A site made of helix faces and short loops poses a mixed chemical problem: a binder must cover small nonpolar side chains while satisfying the acids, amides and backbone groups among them. Here the site lay on a VOC domain-containing protein from Acidithiobacillus thiooxidans, and the binder was a 125-residue nanobody. All structures and binding effects were computed, and none was measured.

Target sequence: MAGNEVLGLSFASLEVRDLEKSKTFFENILGFQVAPIARPNAVVMQTEENLGAFALRWMPDLATSASIKNCGIAIWFRCKDVDALEHSVREAGAIVVSPAQDGPFGRMVVIREPDGRNITFHSA

Starting nanobody: QVQLQESGGGTVQPGGSLKLSCSAAPEYTSKILYMGWFRQAPGQEREFVAGIFWDGGVTYYADSVKGRFTISRDNAMNAVYLQMNSVKAEDTAVYYCAASLKGKRRTLADFYRYWGQGTQVTVSS

In silico complex, binder last:
């Protein structure tokens, strides 16, 4: 029986071109909270349930090619009310890539974040 | 109660310019998070036009108006403006402003708390 040297995913960073725009998007449109941890050129995001964190990290030279949109990593967040999140995104004029619908992992919506990545939110 | 007052609507020729204004009562300025402009043409659903965060000034635009319309704010006048340039016939609509307030929303679906009454913009030759 092989031992597990890897304990799990610890943290992720999302590289962003415009830190203020991305912070505003995740905080005010999607409802994340800014963690009380100061980092130069980064903002740590968390949820009310304190169920992990990720960072927005300023990368002004980030490429705009289609390869960033399709970088091979898909991010999924659990979400209490997917329909309410979709409404917030639409009302702010941001992009809903795939409308809220039922799927194998509960109700799901796909949104586009300010740097062009697609992010899935789901109820399961 | 936040009261939103639109002004500046009217008739304009294709290719012309028009500036819309939306004012909020001064006692609520510190409570505003985001101001948006929407429009609705007869027989069509209301659609997003442009929006701006009160702090920091981050803006969003619908693709159909990007490059032609500019949203801005004036802290001294407690107002948000929509500068409409190079207007087209399809810009004809009633334009509404709306406000989102700071603080925790009951749900994310409660994005805009207040809406104006609307101002008509007509693009005609």
């Amino acid at each position: 029986m092989a031992g597990n040297e890897v304990l799990g995913l610890s943290f992720a960073s999302l590289e962003v071109r415009d830190l203020e725009k991305s912070k505003t998007f995740f905080e005010n449109i999607l409802g994340f909270q800014v963690a009380p941890i100061a980092r130069p050129n980064a903002v740590v995001m968390q949820t009310e349930e304190n169920l992990g964190a990720f960072a927005l990290r300023w990368m002004p030279d980030l490429a705009t090619s289609a390869s960033i949109k399709n970088c091979g990593i898909a991010i999924w967040f659990r979400c209490k009310d997917v329909d309410a999140l979709e409404h917030s995104v639409r009302e702010a004029g941001a992009i809903v890539v795939s409308p809220a619908q039922d799927g194998p992992f509960g109700r799901m919506v796909v949104i586009r974040e300010p740097d062009g990545r697609n992010i899935t939110f789901h109820s399961a | 109660q936040v009261q939103l007052q639109e002004s500046g609507g009217g008739t304009v020729q294709p290719g012309g310019s028009l500036k819309l204004s939306c004012s909020a009562a001064p006692e609520y300025t510190s409570k505003i998070l985001y101001m948006g402009w929407f429009r609705q043409a007869p027989g069509q659903e209301r659609e997003f036009v442009a929006g701006i965060f009160w702090d920091g000034g981050v803006t969003y635009y619908a693709d159909s108006v990007k490059g032609r319309f500019t949203i801005s704010r004036d802290n001294a006048m407690n107002a948000v403006y929509l500068q409409m340039n190079s207007v087209k016939a399809e810009d004809t609509a009633v334009y509404y402003c709306a406000a989102s307030l700071k603080g925790k929303r009951r749900t994310l679906a409660d994005f805009y708390r207040y809406w104006g009454q609307g101002t008509q913009v007509t693009v005609s030759s």

Numbering is sequential along each chain, not by an antibody scheme. Every swap was in the binder and was judged against the parent, the best design up to that round.

## Round 1

Consider F111Y, at a CDR3 residue that packed against target E91 and A92. Relative to the parent, predicted affinity fell sharply. No reliable pose emerged, so the starting arrangement may have lacked room or a partner for the added hydroxyl. The parent was kept.

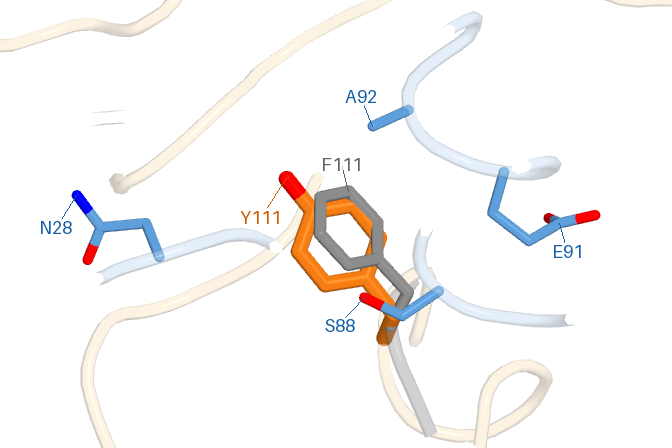
F111Y overlaid on the parent's pose near target E91 and A92, with the old side chain gray, the new one orange and target residues blue. Only one of the repeated predictions is pictured each time, with dashes for its possible hydrogen bonds; the text goes by what most predictions agree on, which may be fewer bonds.

## Round 2

G56S and Y60I in CDR2 accompanied A109F and Y112H in CDR3. G56 had no stable contact, Y60 lay against target K21 and I29, A109 met target A84 and H87, and Y112 bonded to the target's E91 backbone. These swaps seemed to leave predicted affinity higher, and all were carried forward.

The pose shifted. S56 touched target E20 and hydrogen-bonded to T24, I60 covered target A92 and G93, F109 reached target L30, G31 and S88, and H112 disengaged. The new polar bond and nonpolar packing may both have helped, but no swap was isolated.

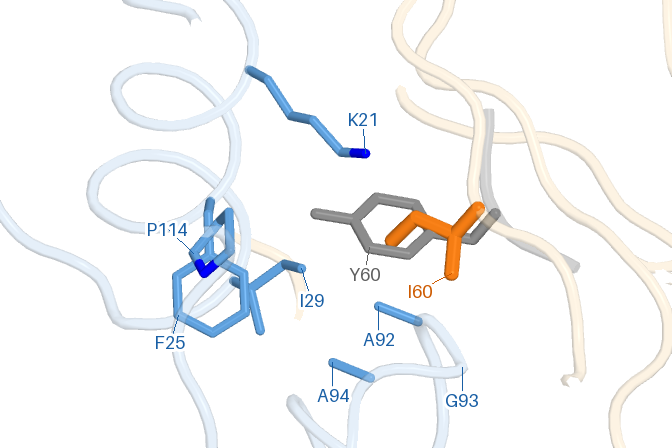
Y60I with target K21, I29, A92 and G93.

## Round 3

F53I, I60V and L108I altered three hydrophobic contacts. In CDR2, F53 rested on target T24, N28 and I29, and I60 on target A92 and G93. L108 in CDR3 packed on target S88 and A92 and shared a backbone hydrogen bond with N28. The set amounted to a major downgrade in predicted binding and was dropped. No dependable pose remained, suggesting that shape mattered as well as hydrophobicity.

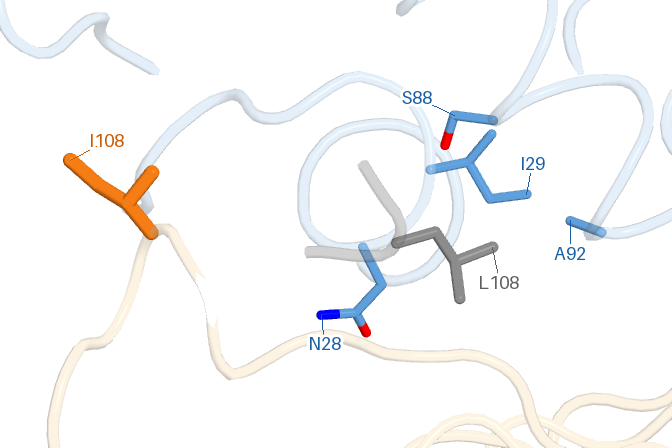
L108I overlaid on the parent's pose near target N28, S88 and A92.

## Round 4

F53Y, I60N and L108Y revisited those contacts, while S56Y replaced the serine bonded to target T24. With these swaps, the binder was predicted to bind far less tightly, and the parent stood. The complex could not be modelled reliably; added bulk and polarity may have disrupted close packing.

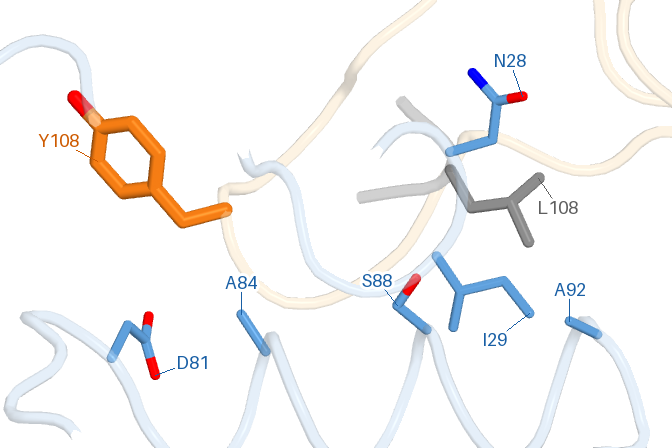
L108Y overlaid on the parent's pose near target N28, A84, S88 and A92.

## Round 5

Consider W54L, at a CDR2 residue with no stable target contact. Computed affinity rose, and the swap was retained. L54 made no steady contact either, while I60 lost target G93 and F109 lost target L30. The contacts did not explain the gain.

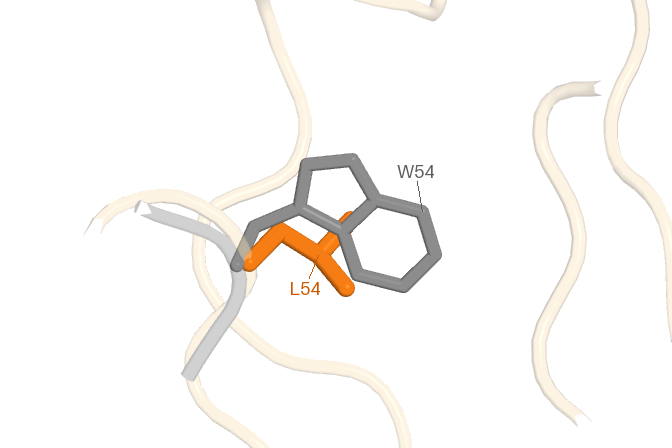
W54L, with no target residue near enough to draw.

## Round 6

S56G, I60V, R105N and F109S all shortened side chains. S56 bonded to target T24 and I60 covered target A92; in CDR3, R105 grazed target E48 and F109 grazed target A84 and S88. The swaps appeared to leave predicted affinity much lower and were discarded. No credible pose was found, perhaps because a hydrogen bond and nonpolar surface were removed together.

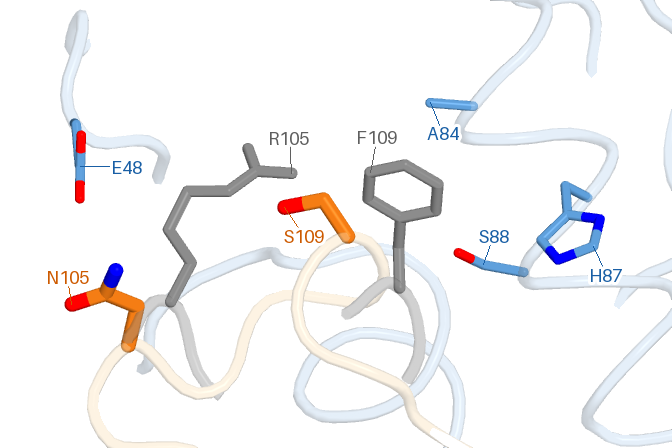
F109S and R105N with target E48, A84, H87 and S88.

## Round 7

Y34R in CDR1 was combined with R105K, F109A and D110G. Y34 packed on target A92 and bonded to its backbone, R105 and F109 made their glancing contacts, and D110 had no steady partner. This was a steep downgrade in modelled binding, so the parent remained.

K105 packed on target E48 and G110 skimmed the helix around target S88, but A109 disengaged and R34 only brushed target A92. Binder R113 also lost its bond to the target's E91 backbone. Losing these bonds probably outweighed the small gains.

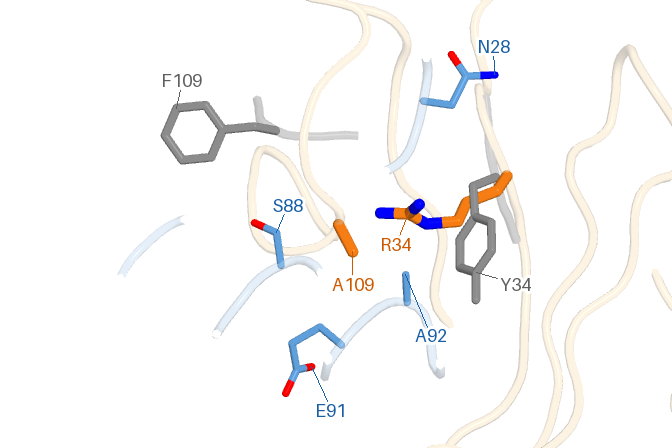
F109A and Y34R near target S88, E91 and A92, with the parent overlaid on the new pose.

## Round 8

R105H, F109M and F111G all fell in CDR3. R105 lightly touched target E48, F109 lightly touched target A84 and S88, and F111 no longer had a stable contact. With these swaps, the binder was predicted to bind more tightly and became the parent.

M109 packed against target L30, A84, L85 and S88, while H105 stayed peripheral and G111 had no steady partner. Y34 gained a bond to the target's E91 backbone, and T107 gained contact with target N28. Flexible methionine plausibly fitted the nonpolar patch better than a rigid ring, although it was not tested alone.

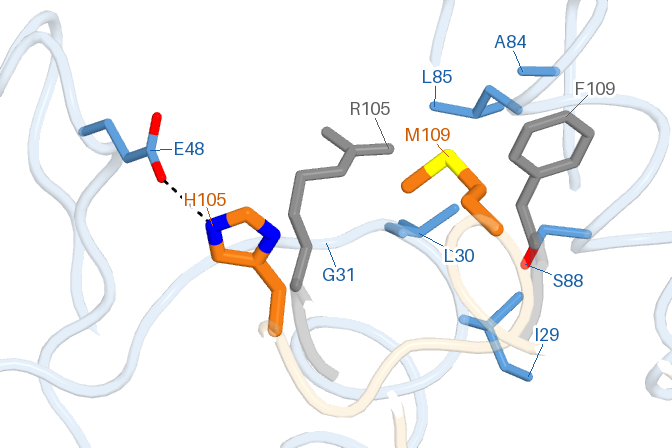
F109M and R105H with target L30, E48, A84, L85 and S88.

## Round 9

Consider I60M, H105L, T107H and R113H. I60 covered target A92 and G93, H105 brushed target Q33 and E48, T107 lay on target N28 and G31, and R113 in CDR3 formed a salt bridge with target E91. Predicted affinity dropped greatly, and none was kept.

M60 moved to target A94, L105 disengaged and H107 preserved the threonine's contacts. H113 hydrogen-bonded to target E91 without a salt bridge, and Y34 lost its bond to that residue. Histidine, being shorter and mostly neutral, probably substituted poorly for arginine.

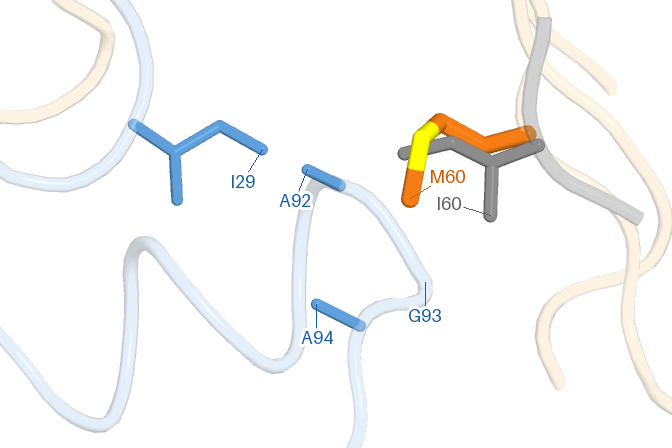
I60M with target I29, A92, G93 and A94.

## Round 10

F53M, T59I and I60V changed CDR2, where F53 covered target T24, N28 and I29, T59 grazed target K21, and I60 met target A92 and G93. They seemed to leave computed affinity far lower and were set aside. No trustworthy pose resulted, possibly because methionine and valine covered these surfaces less fully.

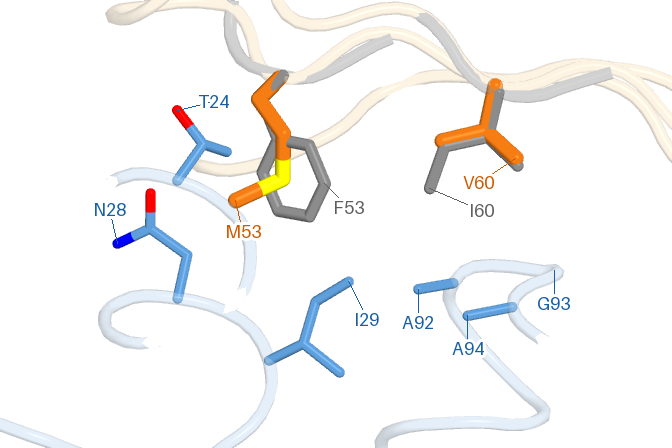
I60V and F53M overlaid on the parent's pose near target T24, N28, I29, A92 and G93.

## Round 11

R113Y replaced the arginine that engaged target E91 through packing, a backbone hydrogen bond and a salt bridge. It was a large downgrade in predicted binding and was not retained. Y113 kept the packing and backbone bond, but the salt bridge vanished, as did the bond from Y34 to target E91. This lone swap suggested that the positive charge mattered, consistent with the histidine variant.

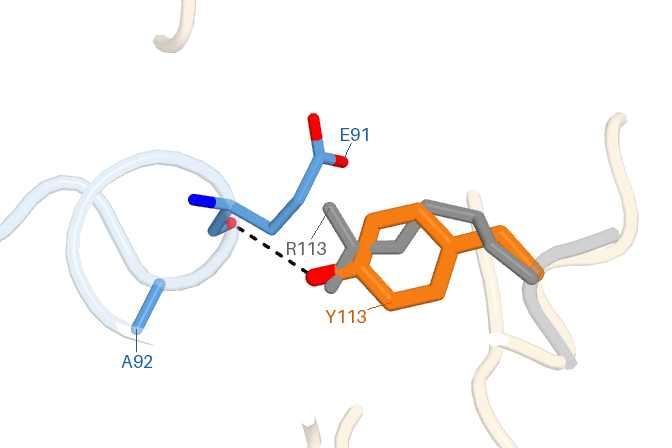
R113Y with target E91 and A92.

## Round 12

Y34H, S56Y, I60N and R106K spanned all three CDRs. Y34 bonded to the target backbone at E91 and A92, S56 to target T24, and R106 to target N28 through a backbone bond; I60 covered target A92 and G93. With these swaps, the binder was predicted to bind less tightly, and the parent stayed.

N60 and K106 preserved their predecessors' contacts, and Y56 packed on target E20 and K23. However, the bonds from positions 34 and 56 disappeared, along with that from R113 to the target's E91 backbone. Extra packing by binder F38, F48 and F53 apparently did not compensate.

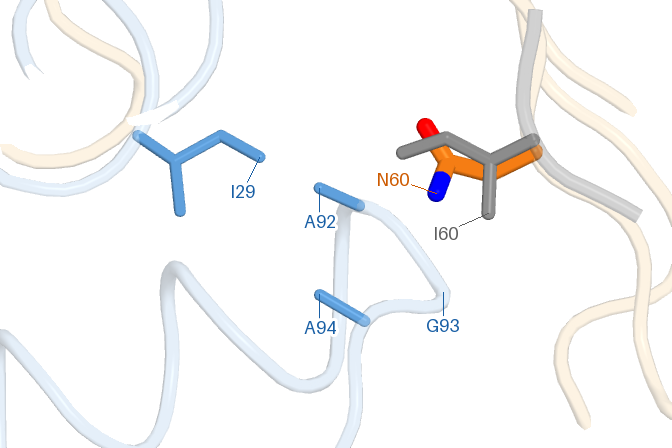
I60N with target I29, A92, G93 and A94.

## Round 13

Consider V58T, T59L, T107V and R113H. V58 in CDR2 packed on target E20, K21 and T24, T59 grazed target K21, T107 met target N28 and G31, and R113 paired with target E91. Modelled affinity fell steeply, and the set was dropped. No reliable pose was obtained, though removing the arginine was again a plausible contributor.

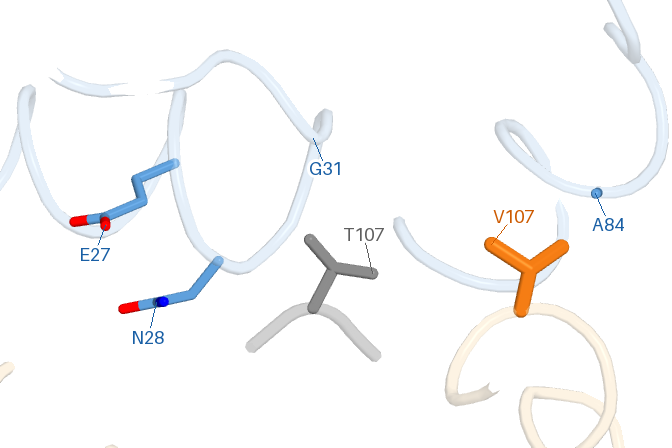
T107V overlaid on the parent's pose near target E27, N28 and G31.

## Round 14

Y34S, F53H, R106N and L108V changed the tyrosine bonded to target E91 and A92 and three residues contacting target N28. They appeared to leave predicted affinity much lower, so the parent was kept. The binder had no convincing pose; the shorter serine and valine may have failed to reach the target helix.

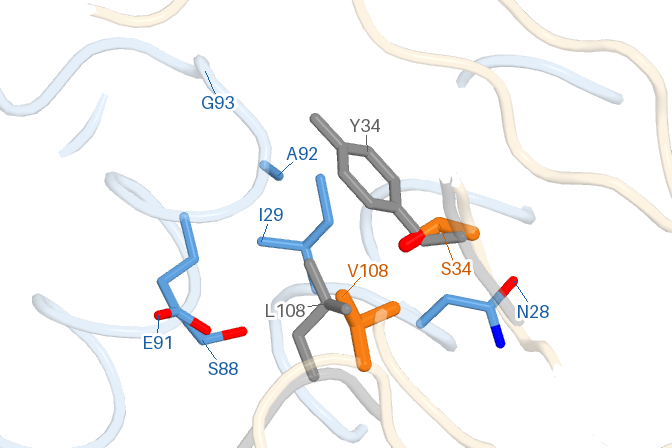
L108V and Y34S overlaid on the parent's pose near target N28, S88, E91 and A92.

## Round 15

L33A, Y34E, F53G and S56R affected CDR1 and CDR2. L33 and F53 packed on target N28, Y34 bonded to target E91 and A92, and S56 to target T24. The set was a severe downgrade in predicted binding and was discarded. No dependable pose survived, plausibly because packing was stripped away and an acid was placed near target E91.

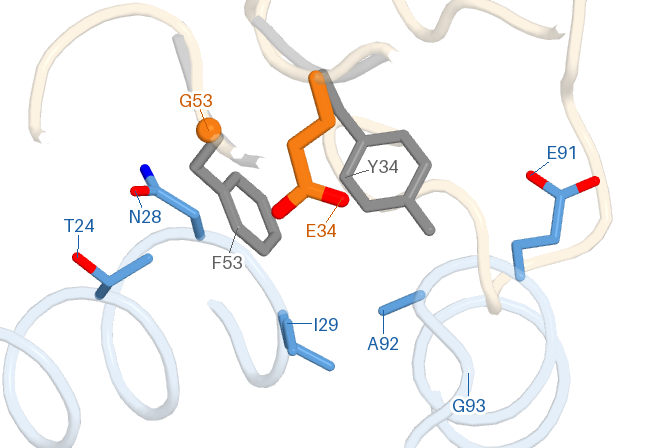
Y34E and F53G overlaid on the parent's pose near target T24, N28, I29, E91 and A92.

## What the target favored

The best design came from round 8 and carried W54L, G56S, Y60I, R105H, A109M, F111G and Y112H. Its interface was modelled with confidence, and its predicted binding was far better than the starting nanobody's.

Final nanobody: QVQLQESGGGTVQPGGSLKLSCSAAPEYTSKILYMGWFRQAPGQEREFVAGIFLDSGVTIYADSVKGRFTISRDNAMNAVYLQMNSVKAEDTAVYYCAASLKGKHRTLMDGHRYWGQGTQVTVSS

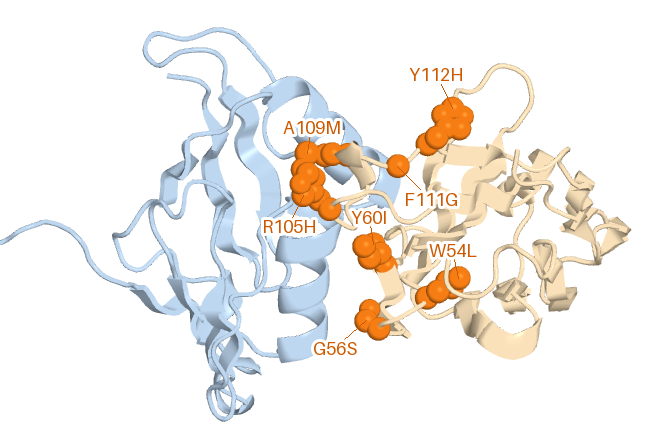
The final complex, with the target pale blue, the binder pale orange and side chains changed from the start as orange spheres.

The predictions favored a long cation at binder position 113 against target E91, and a tyrosine at 34 bonding to the neighboring target backbone. On the other target helix, they favored a small hydrogen-bonding serine at 56 for T24, with binder V58, F53 and L33 packing along the stretch from E20 to I29. Binder R106 and L108 added backbone bonds to target N28.

Nonpolar surfaces were best served by binder I60 and framework F48 over target A92 and G93, L108 against target S88 and A92, and flexible M109 at target L30, A84 and L85. Leucine was preferred to tryptophan at binder position 54, for reasons the contacts did not reveal.

The predictions argued most directly against removing the charge of binder R113. Replacing Y34, F53, I60 or L108 in this pose also fared poorly, even with similar side chains, although those swaps always came in groups and their individual costs remained uncertain.